The target was a Tox-REase-5 domain-containing protein from Mycobacterium paragordonae.

Target sequence: MPYQGQISGMERPPSGYLPEYVEINPQTGLPVDYDGHVLRGPREVFLEAKDGFRGLAFAPDNSYWLSRAEGAVGQATRQLDALPEGAVLEWHVSDPYGAAALRELFDSNGLYDVTVIYTPKL

Starting nanobody, numbered sequentially along the chain: EVQLVESGGGLVQPGGSLRLSCTASGMTFSDYFMGWYRQAPGNQRELAATIGSGGVKIYADSVKGRFTISRDKNTVYLQMNSLKPEDTAVYYCHLRVFLRGGGYEDYWGQGTQVTVSS

Folding the sequences together gives this model.
Amino acid sequence: MPYQGQISGMERPPSGYLPEYVEINPQTGLPVDYDGHVLRGPREVFLEAKDGFRGLAFAPDNSYWLSRAEGAVGQATRQLDALPEGAVLEWHVSDPYGAAALRELFDSNGLYDVTVIYTPKL
Amino acid sequence: EVQLVESGGGLVQPGGSLRLSCTASGMTFSDYFMGWYRQAPGNQRELAATIGSGGVKIYADSVKGRFTISRDKNTVYLQMNSLKPEDTAVYYCHLRVFLRGGGYEDYWGQGTQVTVSS
């Protein structure tokens, strides 16, 4: 999707859904995907792009948003568990209400080490 | 058949605490959310807090930081701290079960009154 490419800095064929950045969870041996990976000085930054999530702020009890919340917590948990030592995990969200809602969701579920950033679509 | 048994409501002063519990009997589901909705006089019923079978917790903005939802098997608990008069409502235990093939079923408790008043 276009927003994912904006955040990762990469463009993919329309049908190309392959993750480019895969880390292995050292405890389970299972692969974990990230949308992007950059260096900021000596620090590795792993990137996840989420387009939207506004409905999580305004309709959190809707079945669609309950499912999306469950998926987001699961994804972020797996990403944190596989994150290399010293690296950071950033979630870039295209909607400011979506970003705020995800920050609150992660805090409520103990995921304090995910940095959630509102990043407007270009 | 699924039945929801609630307890823990009552009258408390502002700043006080209450703990609600709800037990689901007859439940064999693997994919669900269970928690509480609340309804004050003259208002629509609104989500207070809910927890998924996988442990994901979701709170309304108005209770975040003051309420804590938790689950032990088929029983969910809502710890309500720093209660305010605005929290006065009937609190309904709610179970939403997600069905194979899509869709869902809702189950509701009878409600328990929480009153926050000096």
């Amino acid at each position: 999707m276009p927003y994912q490419g904006q955040i990762s800095g990469m463009e993919r064929p329309p049908s190309g859904y392959l993750p480019e950045y895969v880390e292995i969870n050292p405890q389970t041996g299972l692969p974990v995907d990230y949308d992007g990976h950059v260096l900021r000085g000596p620090r590795e930054v792993f990137l996840e792009a989420k387009d939207g999530f506004r409905g999580l702020a305004f309709a959190p009890d809707n079945s669609y948003w309950l499912s999306r919340a469950e998926g987001a917590v699961g994804q972020a948990t797996r990403q944190l568990d596989a994150l290399p030592e010293g690296a950071v995990l950033e979630w870039h969200v295209s909607d400011p209400y979506g970003a705020a809602a995800l920050r609150e969701l992660f805090d409520s579920n103990g995921l304090y080490d995910v940095t959630v950033i509102y990043t407007p679509k270009l | 058949e699924v039945q929801l048994v609630e307890s823990g409501g009552g009258l408390v002063q502002p700043g006080g605490s209450l703990r609600l519990s709800c037990t689901a009997s007859g439940m064999t589901f693997s994919d669900y959310f269970m928690g509480w909705y609340r309804q004050a006089p003259g208002n629509q019923r609104e989500l207070a807090a809910t927890i998924g079978s996988g442990g994901v917790k979701i709170y309304a903005d108005s209770v975040k930081g003051r309420f804590t939802i938790s689950r032990d098997k088929n029983t969910v608990y809502l710890q309500m701290n720093s209660l305010k008069p605005e929290d006065t409502a009937v609190y309904y235990c709610h179970l939403r079960v997600f069905l194979r093939g899509g869709g869902y079923e809702d189950y509701w408790g009878q409600g328990t009154q929480v009153t926050v008043s000096s």

All structures and outcomes described here were computed with a structural model and have not been checked by experiment.

Round 1 tested D31A in the binder's CDR1, where the aspartate lay near the like-charged target residue E70. Predicted affinity was much lower than for the starting design. The variant could not be placed reliably on the target, so the contacts did not explain why removing an apparent repulsion was harmful.

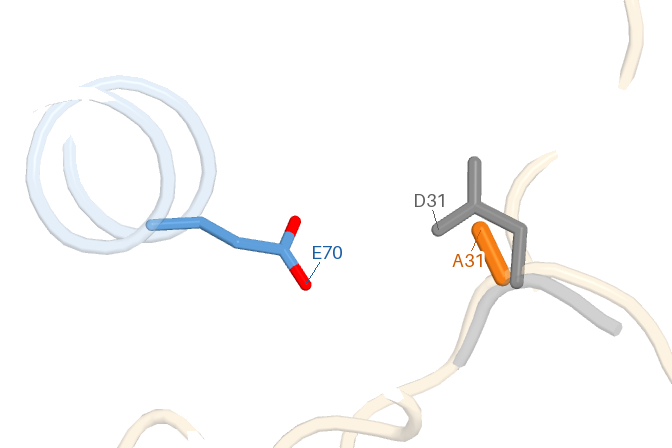
D31A is overlaid on the earlier pose, with the old side chain in gray, the new one in orange and target E70 in blue. Each close-up shows one of several predicted models, with close polar atoms joined by dashes; the description keeps to bonds found in a majority of the models.

In round 2, S30D changed a neighbouring CDR1 serine that had no consistent contact with the target. Predicted binding was reduced, and the binding mode became uncertain. A second carboxylate beside binder D31 may have been unwelcome near an acidic target surface.

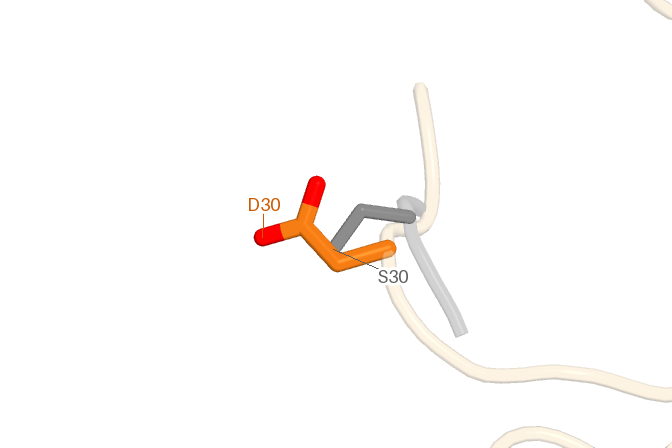
S30D is shown with no target residue near enough to be drawn.

Round 3 introduced K57G in CDR2, where the lysine's backbone formed a hydrogen bond to target N109. This was a far poorer predicted binder, with no dependable pose. Glycine retains the backbone groups needed for that bond, so its extra flexibility may instead have unsettled this stretch of CDR2.

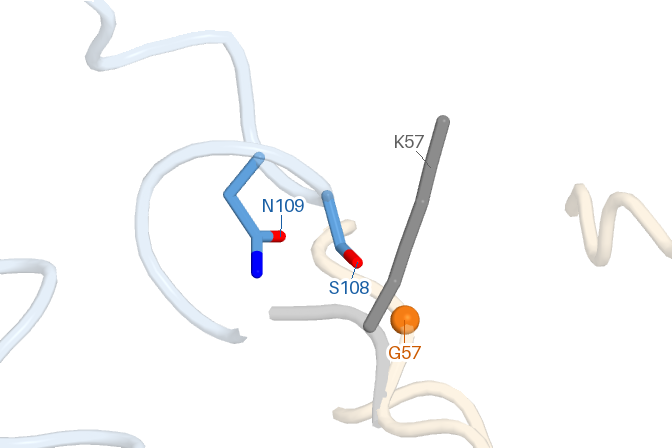
K57G is overlaid on the earlier pose beside target S108 and N109.

The mutation in round 4 was Y59L, at a CDR2 tyrosine that rested against target S108. The variant was expected to be a much weaker binder. Its contacts could not be assigned, but a branched leucine may have been a poor substitute for a flat ring lying against the target helix.

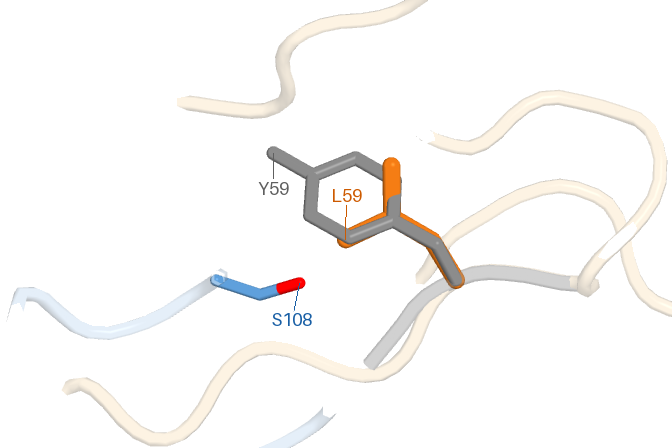
Y59L is superimposed on the earlier pose next to target S108.

Round 5 combined F29Y/Y104H. Binder F29 in CDR1 had no lasting target contact, while Y104 in CDR3 leaned against target S63. Predicted affinity was higher, and this variant became the running best. H104 formed a hydrogen bond to S63, whereas Y29 still made no regular contact. Pairing an imidazole with the serine hydroxyl may have helped, though neither mutation was tested alone.

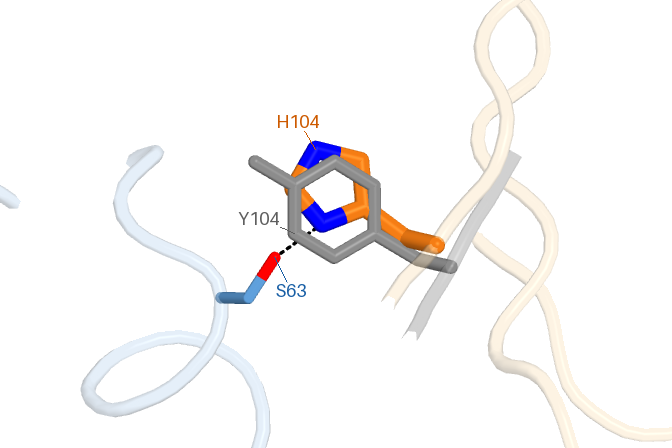
Y104H is shown with target S63.

Round 6 paired T50I/R96T. Binder T50 in CDR2 only grazed target L66, and R96 in CDR3 made hydrogen bonds to target S63 and the backbone of target D61. Predicted binding was greatly reduced relative to the running best, and no clear pose emerged. Threonine was probably too short to replace the arginine's bonds, but the isoleucine could also have contributed.

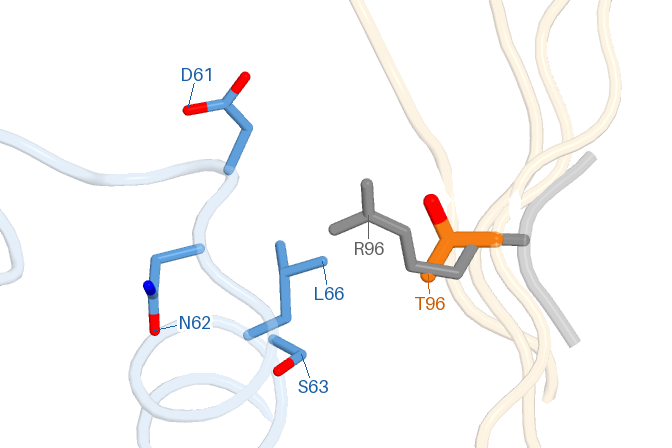
R96T is shown with target D61, N62, S63 and L66.

In round 7, V56Y replaced a CDR2 valine that sat against E70 and V73 on a target helix. The result was a much poorer predicted binder. Its placement was unreliable, possibly because the aromatic ring needed more room than this close approach to the helix allowed.

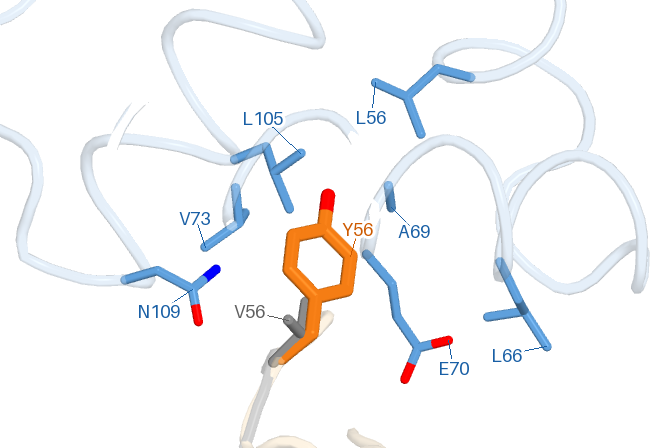
V56Y is overlaid on the earlier pose among target residues including A69, E70, V73 and L105.

Round 8 made S53W, at a CDR2 serine in marginal contact with target E70. Predicted affinity was far lower. The model gave no trustworthy arrangement of the complex, and one possibility was that the loop could not house an indole at this position.

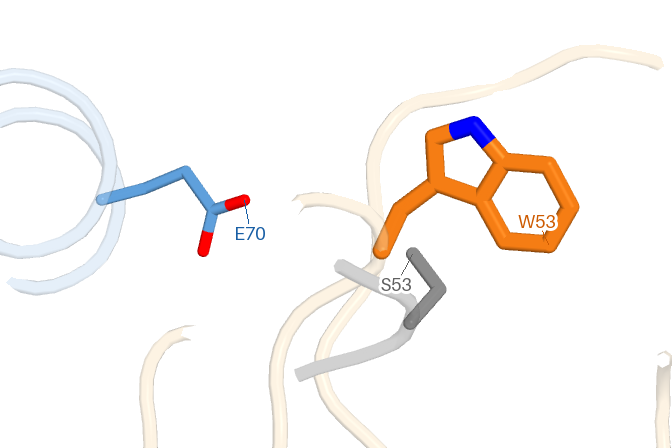
S53W is shown beside target E70.

T50W, in round 9, altered the CDR2 threonine that just reached target L66. The variant was expected to be a far weaker binder than the running best. No pose could be trusted, but tryptophan was plausibly too large for the space between the binder and L66.

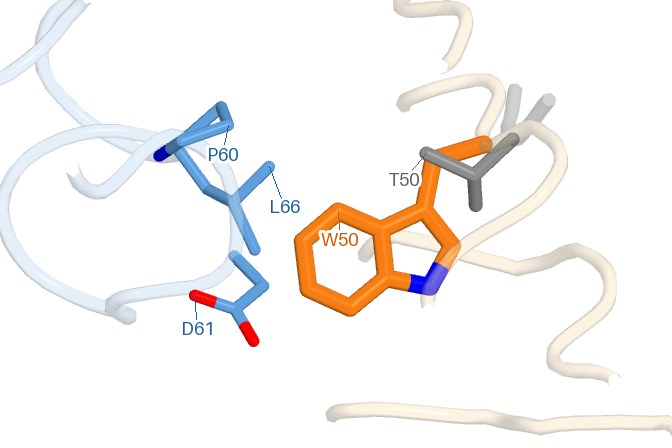
T50W is shown with target P60, D61 and L66.

Round 10 tested V56H at the valine that lay against target E70 and V73. Predicted binding was sharply reduced, and the new contacts could not be determined. Like tyrosine, histidine is larger and more polar than valine, and either property may have spoiled the fit.

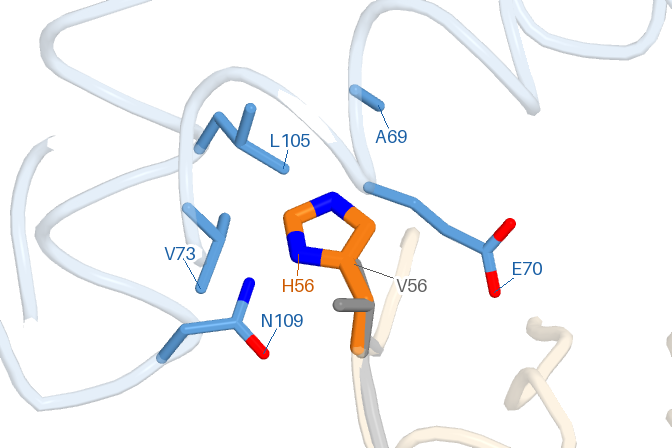
V56H is superimposed on the earlier pose with target A69, E70, V73, L105 and N109.

Round 11 introduced G54L, at a CDR2 glycine that brushed target E70. Predicted affinity was much higher, and the mutation joined F29Y/Y104H in the running best. L54 still touched E70 only lightly, so the contacts did not account for the gain. Replacing glycine may have restricted the loop to shapes that suited the target.

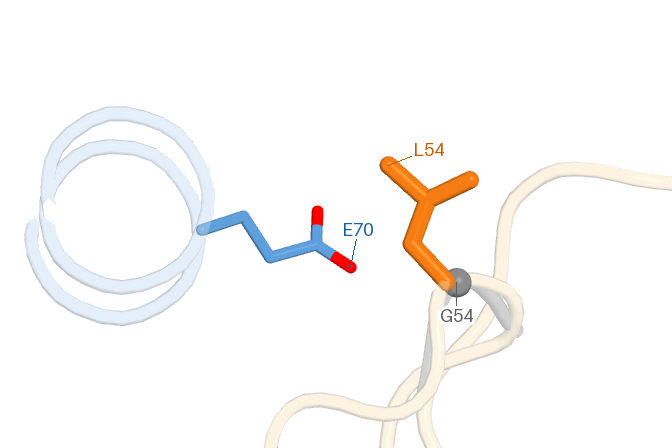
G54L is shown next to target E70.

In round 12, T50L replaced the threonine at the edge of contact with target L66. This gave a better predicted binder, which became the running best. L50 now packed against L66, forming a nonpolar pair. Leucine probably had enough reach to close the gap left by threonine without the bulk of tryptophan.

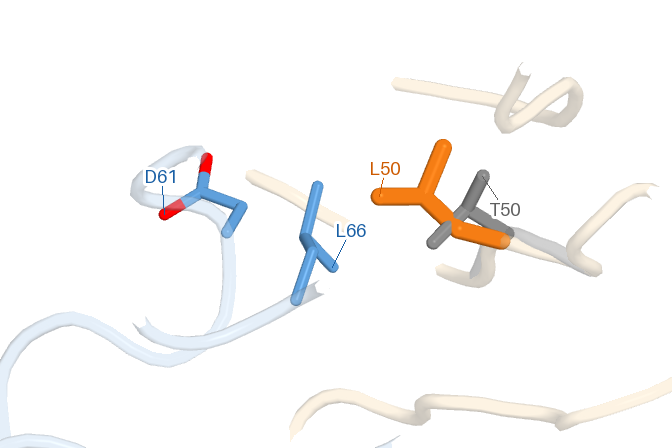
T50L is shown with target D61 and L66.

Round 13 tested R96F, at the CDR3 arginine that donated hydrogen bonds to target S63 and the target D61 backbone. Predicted binding was reduced. The phenylalanine settled against target S63 and L66 but could form neither bond, suggesting that the added packing did not repay the loss of polar contacts.

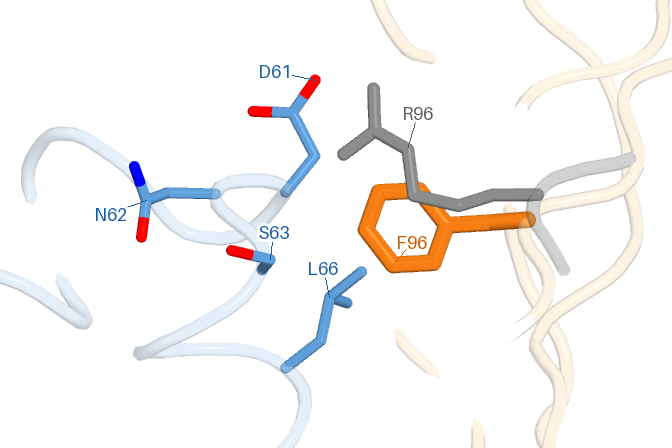
R96F is shown among target D61, N62, S63 and L66.

The mutation in round 14, L50P, exchanged the binder leucine that packed against target L66. Predicted affinity was much lower. P50 had no persistent target contact, and the hydrogen bond from framework Y37 to target D61 disappeared, although binder F98 gained contact with L66. Besides removing the leucine's packing, proline may have distorted the strand and shifted nearby contacts.

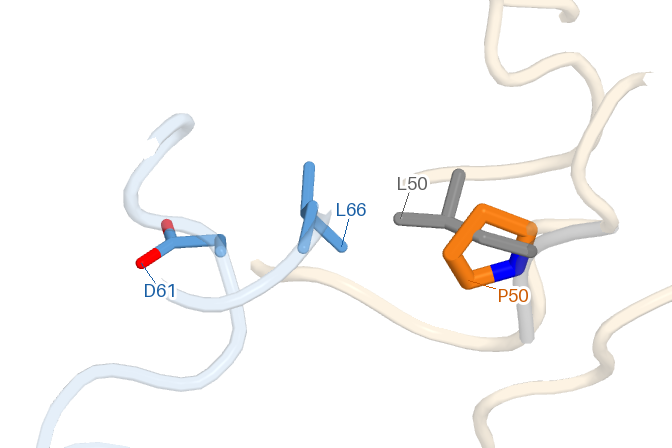
L50P is shown beside target D61 and L66.

Round 15 combined L54F/G55R in CDR2, where L54 lightly touched target E70 and G55 lightly touched target N109. The variant was expected to be a weaker binder. F54 and R55 kept the same glancing contacts, which left the decline unexplained. Either mutation could have changed the loop's preferred shape.

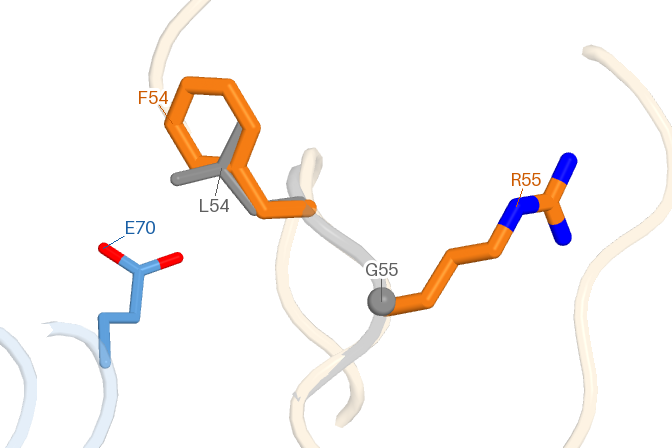
L54F/G55R is shown with target E70.

In round 16, F33D changed a CDR1 phenylalanine whose ring lay across target L66 and E70. It was a far poorer predicted binder, without a well-defined pose. Aspartate probably both removed the nonpolar cover from L66 and brought a repelling charge close to E70.

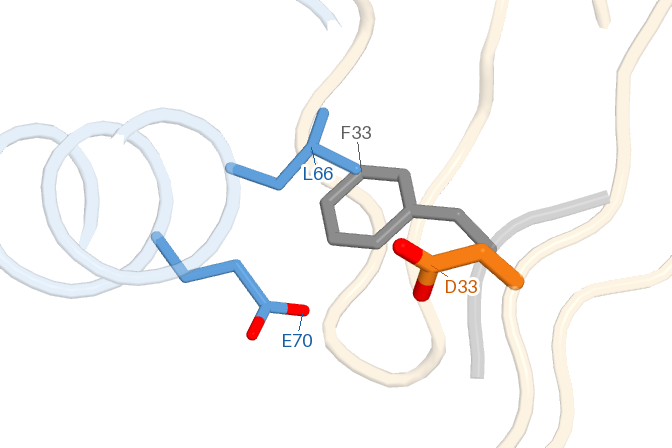
F33D is overlaid on the earlier pose with target L66 and E70.

Round 17 made F98K in CDR3, where the phenylalanine rested on target S63. Predicted binding was essentially unchanged, and the running best kept F98. The lysine found no stable partner on the target, which suggested that the ring's contact with S63 contributed little.

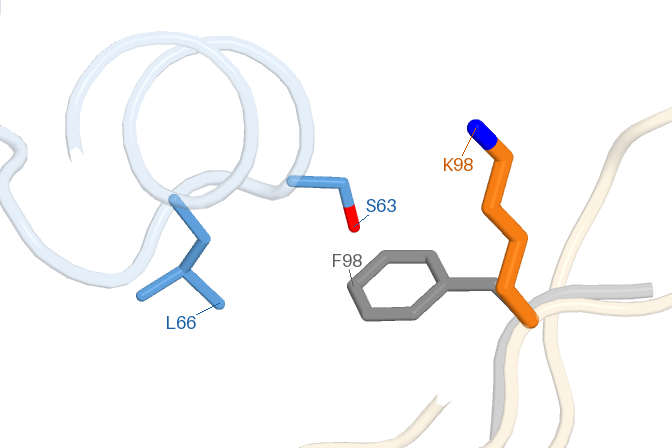
F98K is shown near target S63 and L66.

Round 18 tested I58E in CDR2. The isoleucine had contacted target L66 in the starting design and lay against target P60 in the running best. Predicted affinity was far lower. The variant had no reliable placement, plausibly because burying a carboxylate against this nonpolar patch was costly.

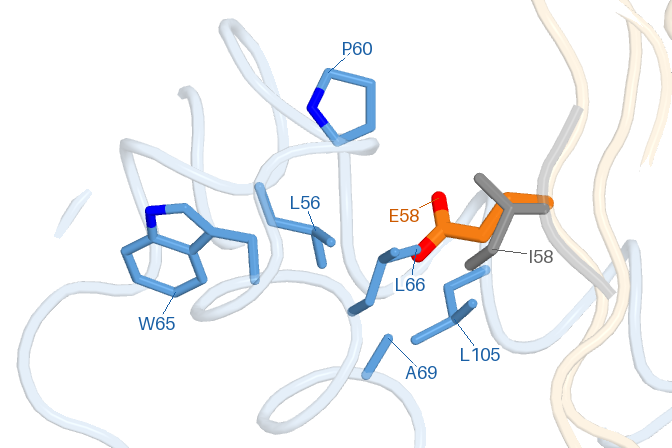
I58E is superimposed on the earlier pose among target residues including P60, W65, L66 and L105.

In round 19, V56L replaced the CDR2 valine seated against target E70 and V73. Predicted binding was greatly reduced, and the pose was again uncertain. Because leucine is nonpolar yet fared poorly, as tyrosine and histidine had, the position probably depended on valine's small, beta-branched shape.

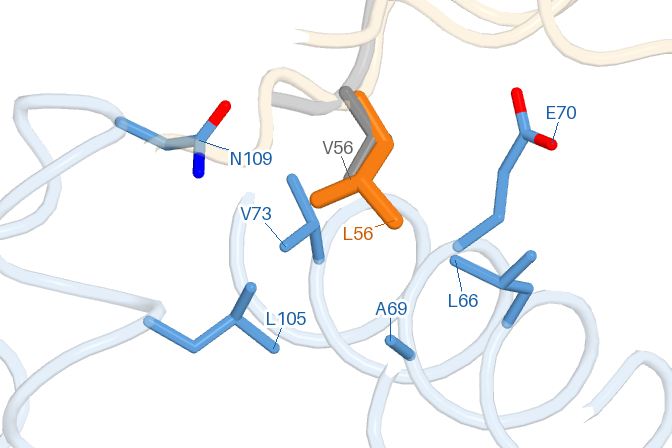
V56L is shown among target residues including A69, E70, V73 and L105.

The best design overall came from round 12 and carried F29Y/T50L/G54L/Y104H. Its predicted affinity was much higher than that of the starting nanobody, and its interface was modelled with confidence.

Final sequence: EVQLVESGGGLVQPGGSLRLSCTASGMTYSDYFMGWYRQAPGNQRELAALIGSLGVKIYADSVKGRFTISRDKNTVYLQMNSLKPEDTAVYYCHLRVFLRGGGHEDYWGQGTQVTVSS

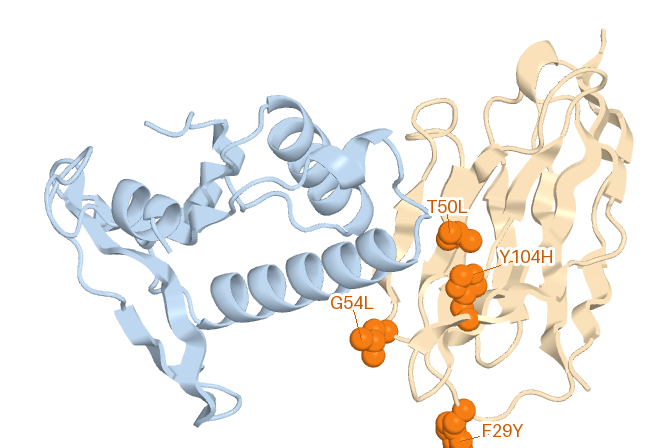
The whole final complex is shown with the target in pale blue, the binder in pale orange and the side chains that differ from the start as orange spheres.

Overall, the predictions favored a binder that covered the target's L66, E70 and V73 helix face and nearby P60 with well-fitted nonpolar side chains. On the binder, that meant an aromatic ring at 33, leucine at 50, a compact valine at 56 and isoleucine at 58. Leucine in place of glycine at 54 gave the only large predicted gain, despite little direct contact.

Polar contacts flanked this patch. Binder R96 bonded to target S63 and the backbone of target D61, a loop residue also held by a hydrogen bond from binder Y37 and by packing from Y37 and L47. On the other side, the binder's K57 backbone bonded to target N109, and its Y59 ring lay against target S108. F29Y/Y104H was favored as a pair, although the H104 hydrogen bond was not among the final contacts, and binder position 98 tolerated lysine.

The predictions disfavored larger side chains at binder position 56, tryptophan at 50 or 53, proline at 50, glycine at 57, leucine at 59, replacement of R96, and the L54F/G55R pair. They also disfavored new acidic residues at 30, 33 or 58, yet preferred the existing D31 to alanine despite its closeness to target E70.